# Mutating a minibinder against a DUF3090 family protein

The target was a DUF3090 family protein from a Dehalococcoidia bacterium.

Target sequence: MPRRFGLGHVDRIKAEAFGLPGQRTFRLAVESGPCRAFLWVEREQLEALSLAINELLGLVRSGVGRRGGNPPEEGIYRIEFKVGQLAIGYDERRDLFVIAADAAEDEESPQVQAVSLLVDREQLEALDREIQEILAAGRPRCPLCHLPINLGETHVCPRSNGHLGDLVD

Starting binder: SIYDLYKSPYLFYFLMLGQRGATKKQFRKVYRENVRKTKKMFKERGVSKKRSRKILAAMKRVNKKVLKILK

Predicted complex (target, then binder):
Amino acid sequence: MPRRFGLGHVDRIKAEAFGLPGQRTFRLAVESGPCRAFLWVEREQLEALSLAINELLGLVRSGVGRRGGNPPEEGIYRIEFKVGQLAIGYDERRDLFVIAADAAEDEESPQVQAVSLLVDREQLEALDREIQEILAAGRPRCPLCHLPINLGETHVCPRSNGHLGDLVD
Amino acid sequence: SIYDLYKSPYLFYFLMLGQRGATKKQFRKVYRENVRKTKKMFKERGVSKKRSRKILAAMKRVNKKVLKILK
Repeated sequence: MPRRFGLGHVDRIKAEAFGLPGQRTFRLAVESGPCRAFLWVEREQLEALSLAINELLGLVRSGVGRRGGNPPEEGIYRIEFKVGQLAIGYDERRDLFVIAADAAEDEESPQVQAVSLLVDREQLEALDREIQEILAAGRPRCPLCHLPINLGETHVCPRSNGHLGDLVD
Repeated sequence: SIYDLYKSPYLFYFLMLGQRGATKKQFRKVYRENVRKTKKMFKERGVSKKRSRKILAAMKRVNKKVLKILK
């Protein structure tokens, strides 16, 4: 049974998107001491993660971390896999949020197949903002005011003199 | 397995569906198991009824929203 590699309280976590509209790929990029982790995710996994983050931030008032003692495990410098299962939670003893990811079953035997990492409240809030920006980038924008619009809904443009417009995605 | 997380001092988890090709039925099974294990952990750790209900309600809300994004 592969063991879960602990990244500790990470130095940095961010969400990234690459590629052309309709063909984007997404990942979580993590820095923890000398270790770099790249966790490839689908759009639906980011959507679910954001939903869970918002609920979790409402349940937990703290998340600032207790001093010291959350370094990464040693001996691994690069972790990269396509994520199968993803989870987020709260570690009450450490007062930090946990993100855990397991490699997809169709991955060819990566050296590390499961990770956990800790983030504080500030890092989690920033991560959710990045996820929301990535998700919003796929929505069409009004050519006049540049605000995102939902297809099939009426858009009252603040820059149009009463005109209503739909945009094609 | 993602379920090995219940062996740690974590208070609770939202298990998000990350499996490619997962059906709504598969996710409902995952949700039910998560709720069952979470309730067991709350009892073992003496979590109040009020806090338990609040967390379980949040898990239910996340589950409903995730089901809407699955195929």

All structures and binding effects described here were computed, not measured.

## The binder's strand and its flanking loops

With L15→V in place in round 1, the binder was predicted to match the starting design, so leucine stayed. In the binder's strand, L15 had rested against target A87, whereas the shorter valine only grazed target L86 and A87. That packing apparently counted for little.

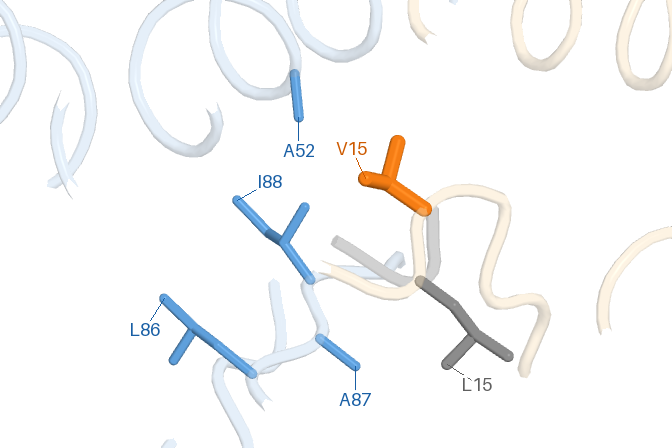
L15→V beside target L86 and A87, with the old side chain gray, the new one orange and target residues blue. The close-ups each come from a single predicted structure, whose polar contacts are dashed; the text goes by what most predictions agree on, which may be fewer bonds.

The Y10→G variant of round 2 was predicted to bind better and became the best design so far. The loop tyrosine had lain against target D91, which glycine hardly reached, and binder I2, L5 and F14 also lost contacts. These losses did not explain the gain; perhaps glycine let the loop bend more comfortably into the strand.

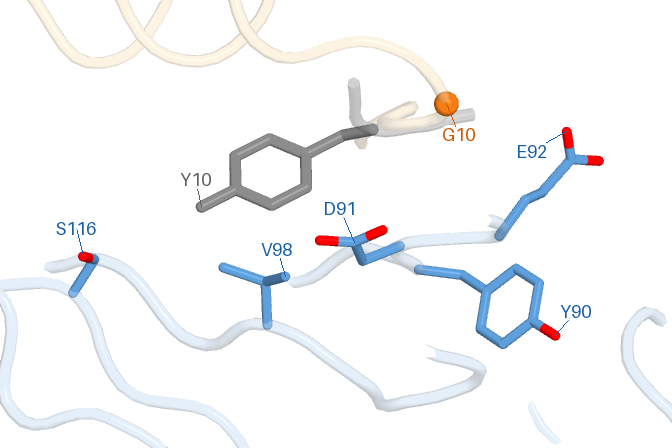
Y10→G near target Y90, D91 and E92.

Following R20→F and R51→H in round 3, predicted binding was about the same, and neither was kept. In the loop after the strand, phenylalanine gave up a salt bridge to target E42, but removed a positive charge near target K82 and gained a backbone hydrogen bond with target G84. In the binder's third helix, histidine replaced a salt bridge to target E92 with a hydrogen bond. Gains and losses may have cancelled.

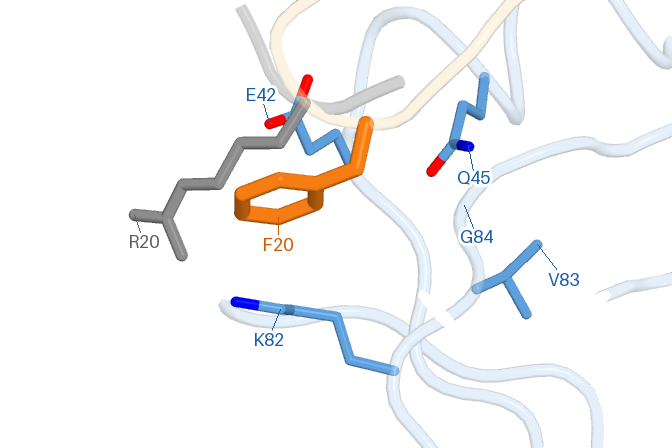
R20→F among target E42, K82 and G84.

With L17→R and Q19→L in round 4, modelled binding fell far below that of the best design so far. Binder position 17 left target A48 for Q85, while position 19 traded glancing contacts with target Q45 and G84 for packing against E44. Putting a charge where leucine had met a nonpolar surface was a plausible cause, though neither mutation was tested alone.

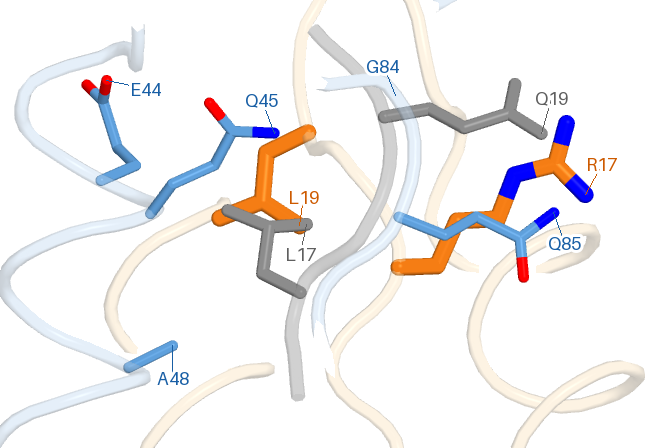
L17→R and Q19→L with target E44, A48 and Q85.

The L5→F and L11→H variant of round 5 was dropped for weaker predicted binding. In the binder's first helix, phenylalanine kept target R4 and spread onto A100, A114, V115 and S116. The loop histidine hydrogen-bonded to target D91, which leucine had only brushed. Binder A58 lost touch with target E55, but the generally richer contacts offered no clear reason for the decline.

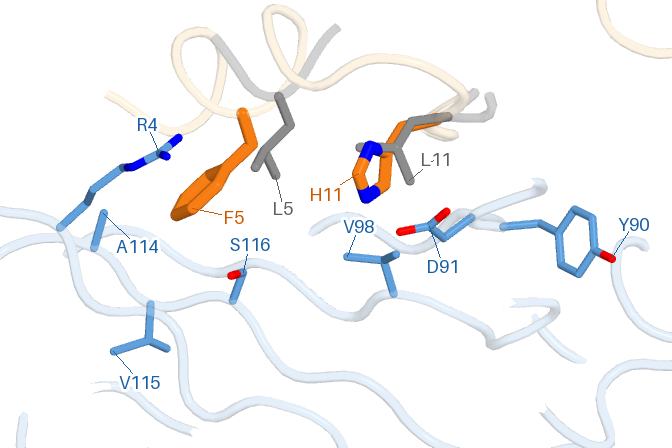
L5→F and L11→H with target R4, D91, V98 and S116.

Following L11→M and R20→V in round 6, the binder was expected to bind less tightly, and both were discarded. Methionine settled against target D91. Valine made much the same exchange as phenylalanine in round 3, losing the salt bridge to target E42 and gaining backbone pairing with G84, so the missing bridge alone seemed an insufficient explanation.

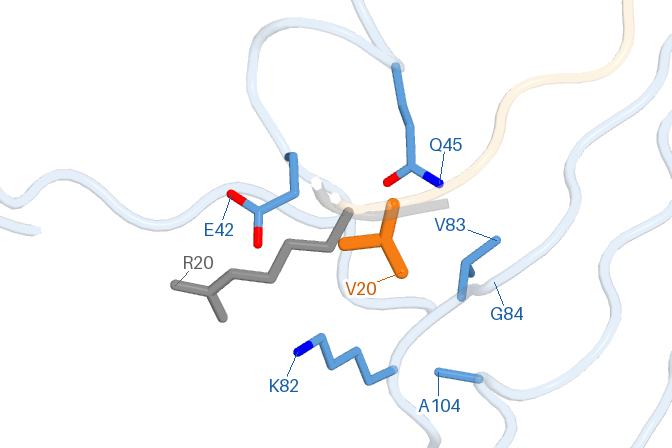
R20→V beside target E42, K82 and G84.

With L11→S and F12→L in round 7, the binder appeared in the model to equal the best design so far, which stood. Serine bonded to target E92 through both backbone and side chain, while binder position 12 moved from target Y90 to D91 and V98. Such hydrogen bonds may gain little when they merely replace bonds to water.

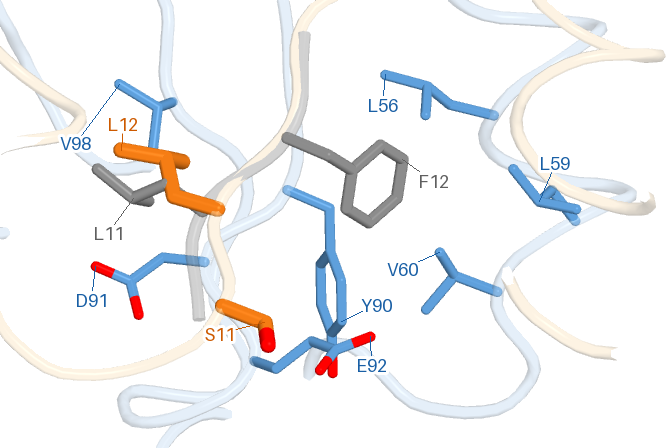
L11→S and F12→L near target Y90, D91, E92 and V98.

## The binder's helices and neighboring positions

The R51→K variant of round 8 brought no predicted gain or loss and was set aside. Lysine preserved the salt bridge from the binder's third helix to target E92, suggesting that either positive side chain could serve.

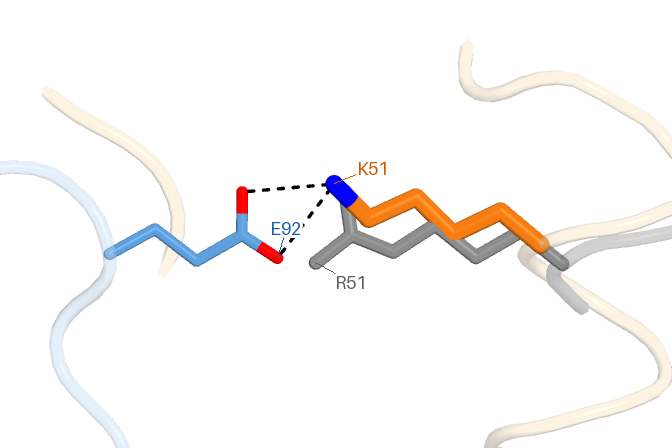
R51→K opposite target E92.

Following G10→S and I69→E in round 9, computed binding weakened. Serine added a hydrogen bond to target D91 and contact with R93. Binder I69 had lain against target E47 and A48; glutamate instead brought a negative charge close to target E44 and E47. Contacts shifted along the helix, with binder K65 gaining a salt bridge and R51 losing one. Charge repulsion, reduced loop flexibility or both could have been responsible.

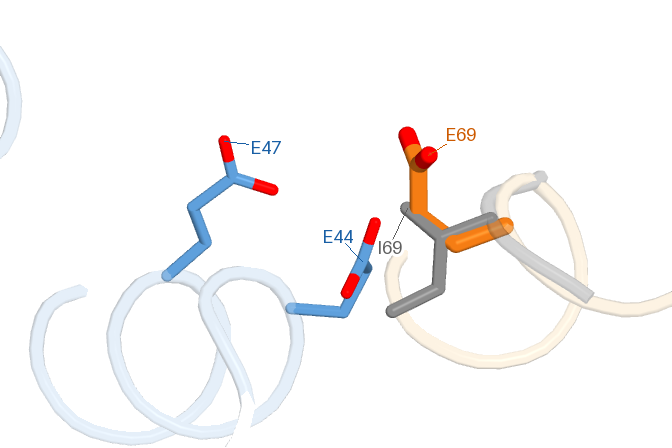
I69→E near target E44 and E47, with the old binder laid onto the new pose.

The I55→D and A58→V variant of round 10 was dropped, with far worse predicted binding. Binder I55 had skimmed target L59, and aspartate found no stable partner. Position 58 shifted from target E55 to L59, which binder K54 no longer reached. A charge and extra bulk beside that leucine may have disturbed the seating of the binder's helix.

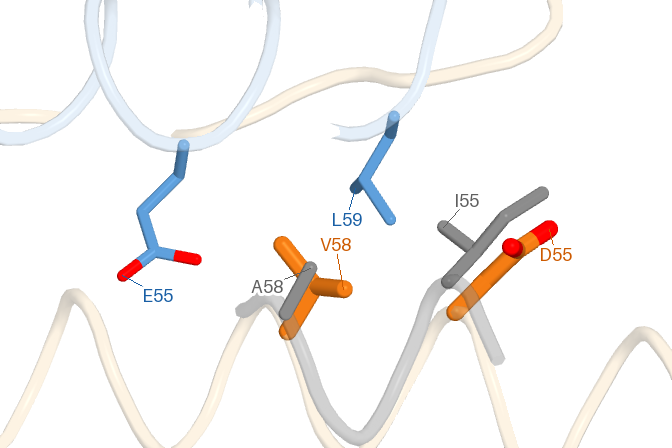
I55→D and A58→V facing target E55 and L59.

With L15→P and I69→L in round 11, the binder was predicted to fall far short of the best design so far. Proline, like the leucine before it, made only marginal contact around target A87, while L69 kept target E47 but lost A48. Proline was the likelier culprit, since it lacks the amide hydrogen used in strand pairing, but the two effects were not separated.

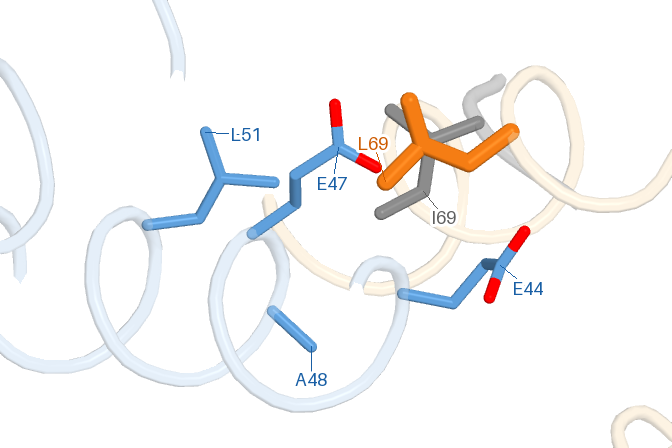
I69→L near target E44, E47, A48 and L51.

Following S1→D in round 12, predicted affinity held steady, and serine remained. Either residue at the binder's N-terminus only brushed target R4 and D102. Aspartate formed no salt bridge with the arginine, possibly because the chain end was too mobile.

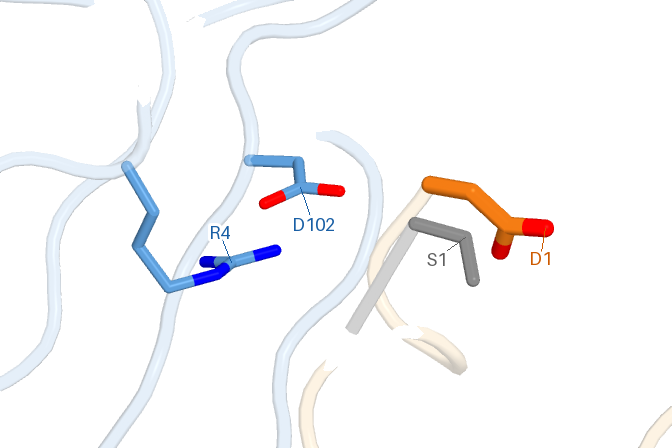
S1→D near target R4 and D102.

## The strand pairing and its surroundings

The F12→G and L15→I variant of round 13 was predicted to bind better and, with Y10→G carried along, became the best design so far. Position 12 exchanged packing against target Y90 for a backbone hydrogen bond to it. Where L15 had grazed target A87, I15 paired with the backbone of target I88 and reached L56.

Relative to the starting design, the strand now sat one residue out of register: binder I15 and L17 paired with target I88 and L86, as binder F14 and M16 originally had. Glycine's flexibility and isoleucine's preference for strands may have favored this arrangement, but the credit belonged to the pair.

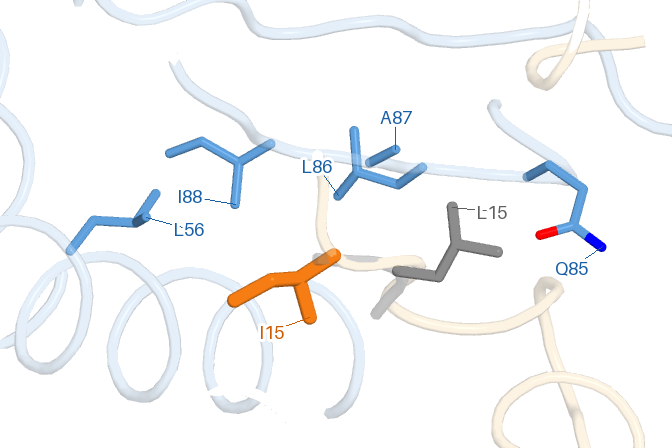
L15→I with target L56, A87 and I88.

Following L17→F and R20→N in round 14, the binder was expected to bind less tightly than this new design. Phenylalanine occupied leucine's pocket among target A48, L49, L86 and I88 and also reached A52, but the backbone bond to target L86 passed to binder G18, hinting that the ring had displaced the strand. Asparagine hydrogen-bonded to target E42, losing arginine's salt bridge and its bonds to the target backbone at W40 and V83.

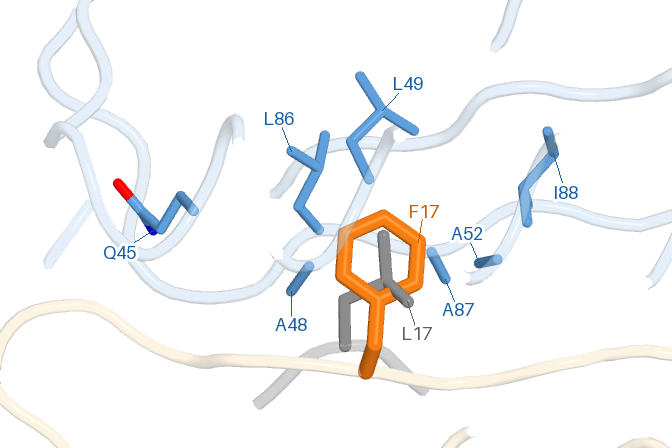
L17→F among target A48, L49, A52, L86 and I88.

With I2→V and Q19→N in round 15, modelled binding matched the best design so far, and neither was adopted. In the first helix, valine kept target A100 and swapped D102 for Q85. The loop asparagine touched target G84 and bonded to the backbone of Q85, against which glutamine had leaned. Both sites seemed to accommodate a shorter side chain of similar chemistry.

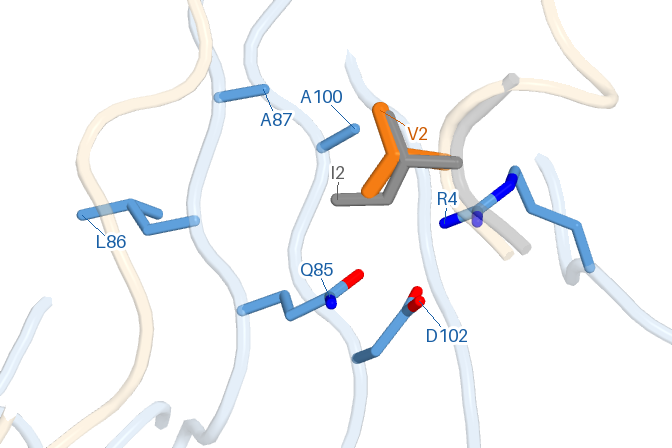
I2→V near target Q85, A100 and D102.

The M16→I and R20→M variant of round 16 was predicted to bind worse and was dropped. Isoleucine lost the strand's packing against target Q85, and neighboring binder I15 let go of target L56. M20 still lay along target E42 and K82, but could not supply arginine's salt bridge or side-chain hydrogen bonds. Either set of losses could have mattered.

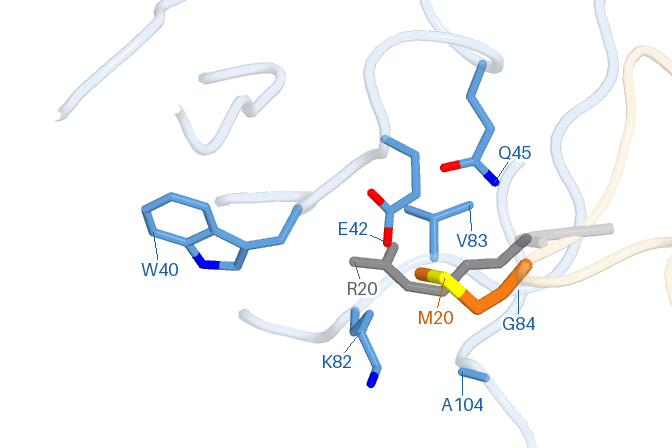
R20→M among target W40, E42, K82 and V83.

Following Y13→F and V30→L in round 17, computed binding was essentially unchanged, so the round 13 design stood. Phenylalanine retained tyrosine's contacts with target L56, L59 and Y90, including the backbone pairing, suggesting that the hydroxyl was dispensable. Position 30, in the binder's second helix, scarcely reached target Q85 with either side chain.

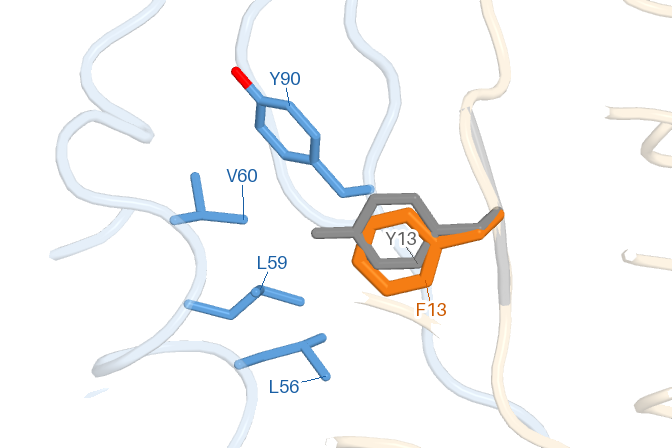
Y13→F beside target L56, L59 and Y90.

With Y13→D and R61→I in round 18, the binder was predicted to underperform the best design so far by a wide margin. Aspartate lost all of the ring's contacts with target L56, L59 and Y90, and binder G10 lost its backbone bond to target E92. In the third helix, isoleucine still touched target E55 but could not form arginine's salt bridge. Hydrophobic packing and charge pairing disappeared together, leaving their shares uncertain.

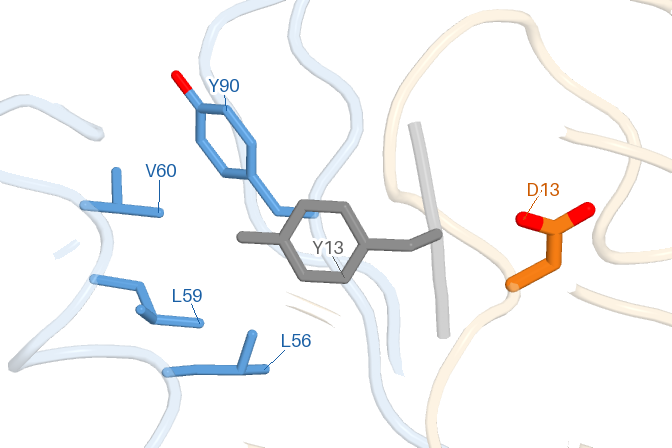
Y13→D beside target L56, L59 and Y90.

## The whole interface

The best design overall came from round 13 and carried Y10→G, F12→G and L15→I. Its predicted binding was far better than the starting binder's, and its interface was modelled with confidence.

Final binder: SIYDLYKSPGLGYFIMLGQRGATKKQFRKVYRENVRKTKKMFKERGVSKKRSRKILAAMKRVNKKVLKILK

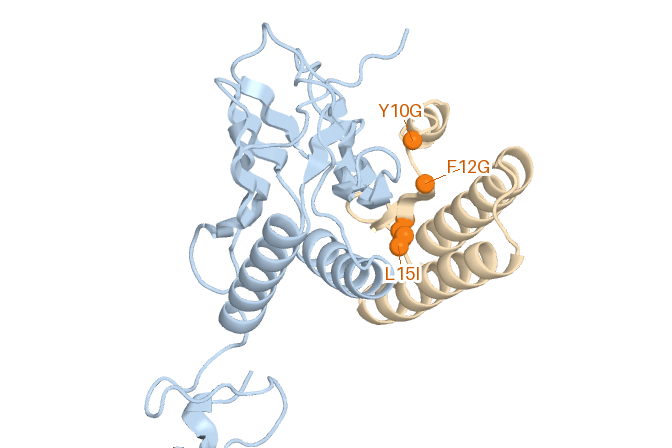
The final complex, with the target pale blue, the binder pale orange and side chains that differ from the start as orange spheres.

The predictions favored a binder strand paired with the target's backbone at L86, I88 and Y90, with alternate side chains facing a hydrophobic surface. That meant an aromatic ring at binder position 13 against target L56, L59 and Y90, isoleucine at 15 against target L56, and leucine at 17 beside target A48 and L49. Glycine was favored at binder position 10, and at 12 in combination with I15. Beyond the strand, no tested replacement improved on binder R20, which engaged target E42 and the nearby backbone.

Along the binder's third helix, the favored design placed positive R61 and K65 opposite target E55, and nonpolar V62 and V66 against target A52 and A48. Arginine or lysine at binder position 51 suited target E92.

The warnings all came from paired mutations and so remained inferences. The predictions argued against proline in the strand, against charges at binder positions 13, 17 and 55, and against an acidic residue facing target E44 and E47.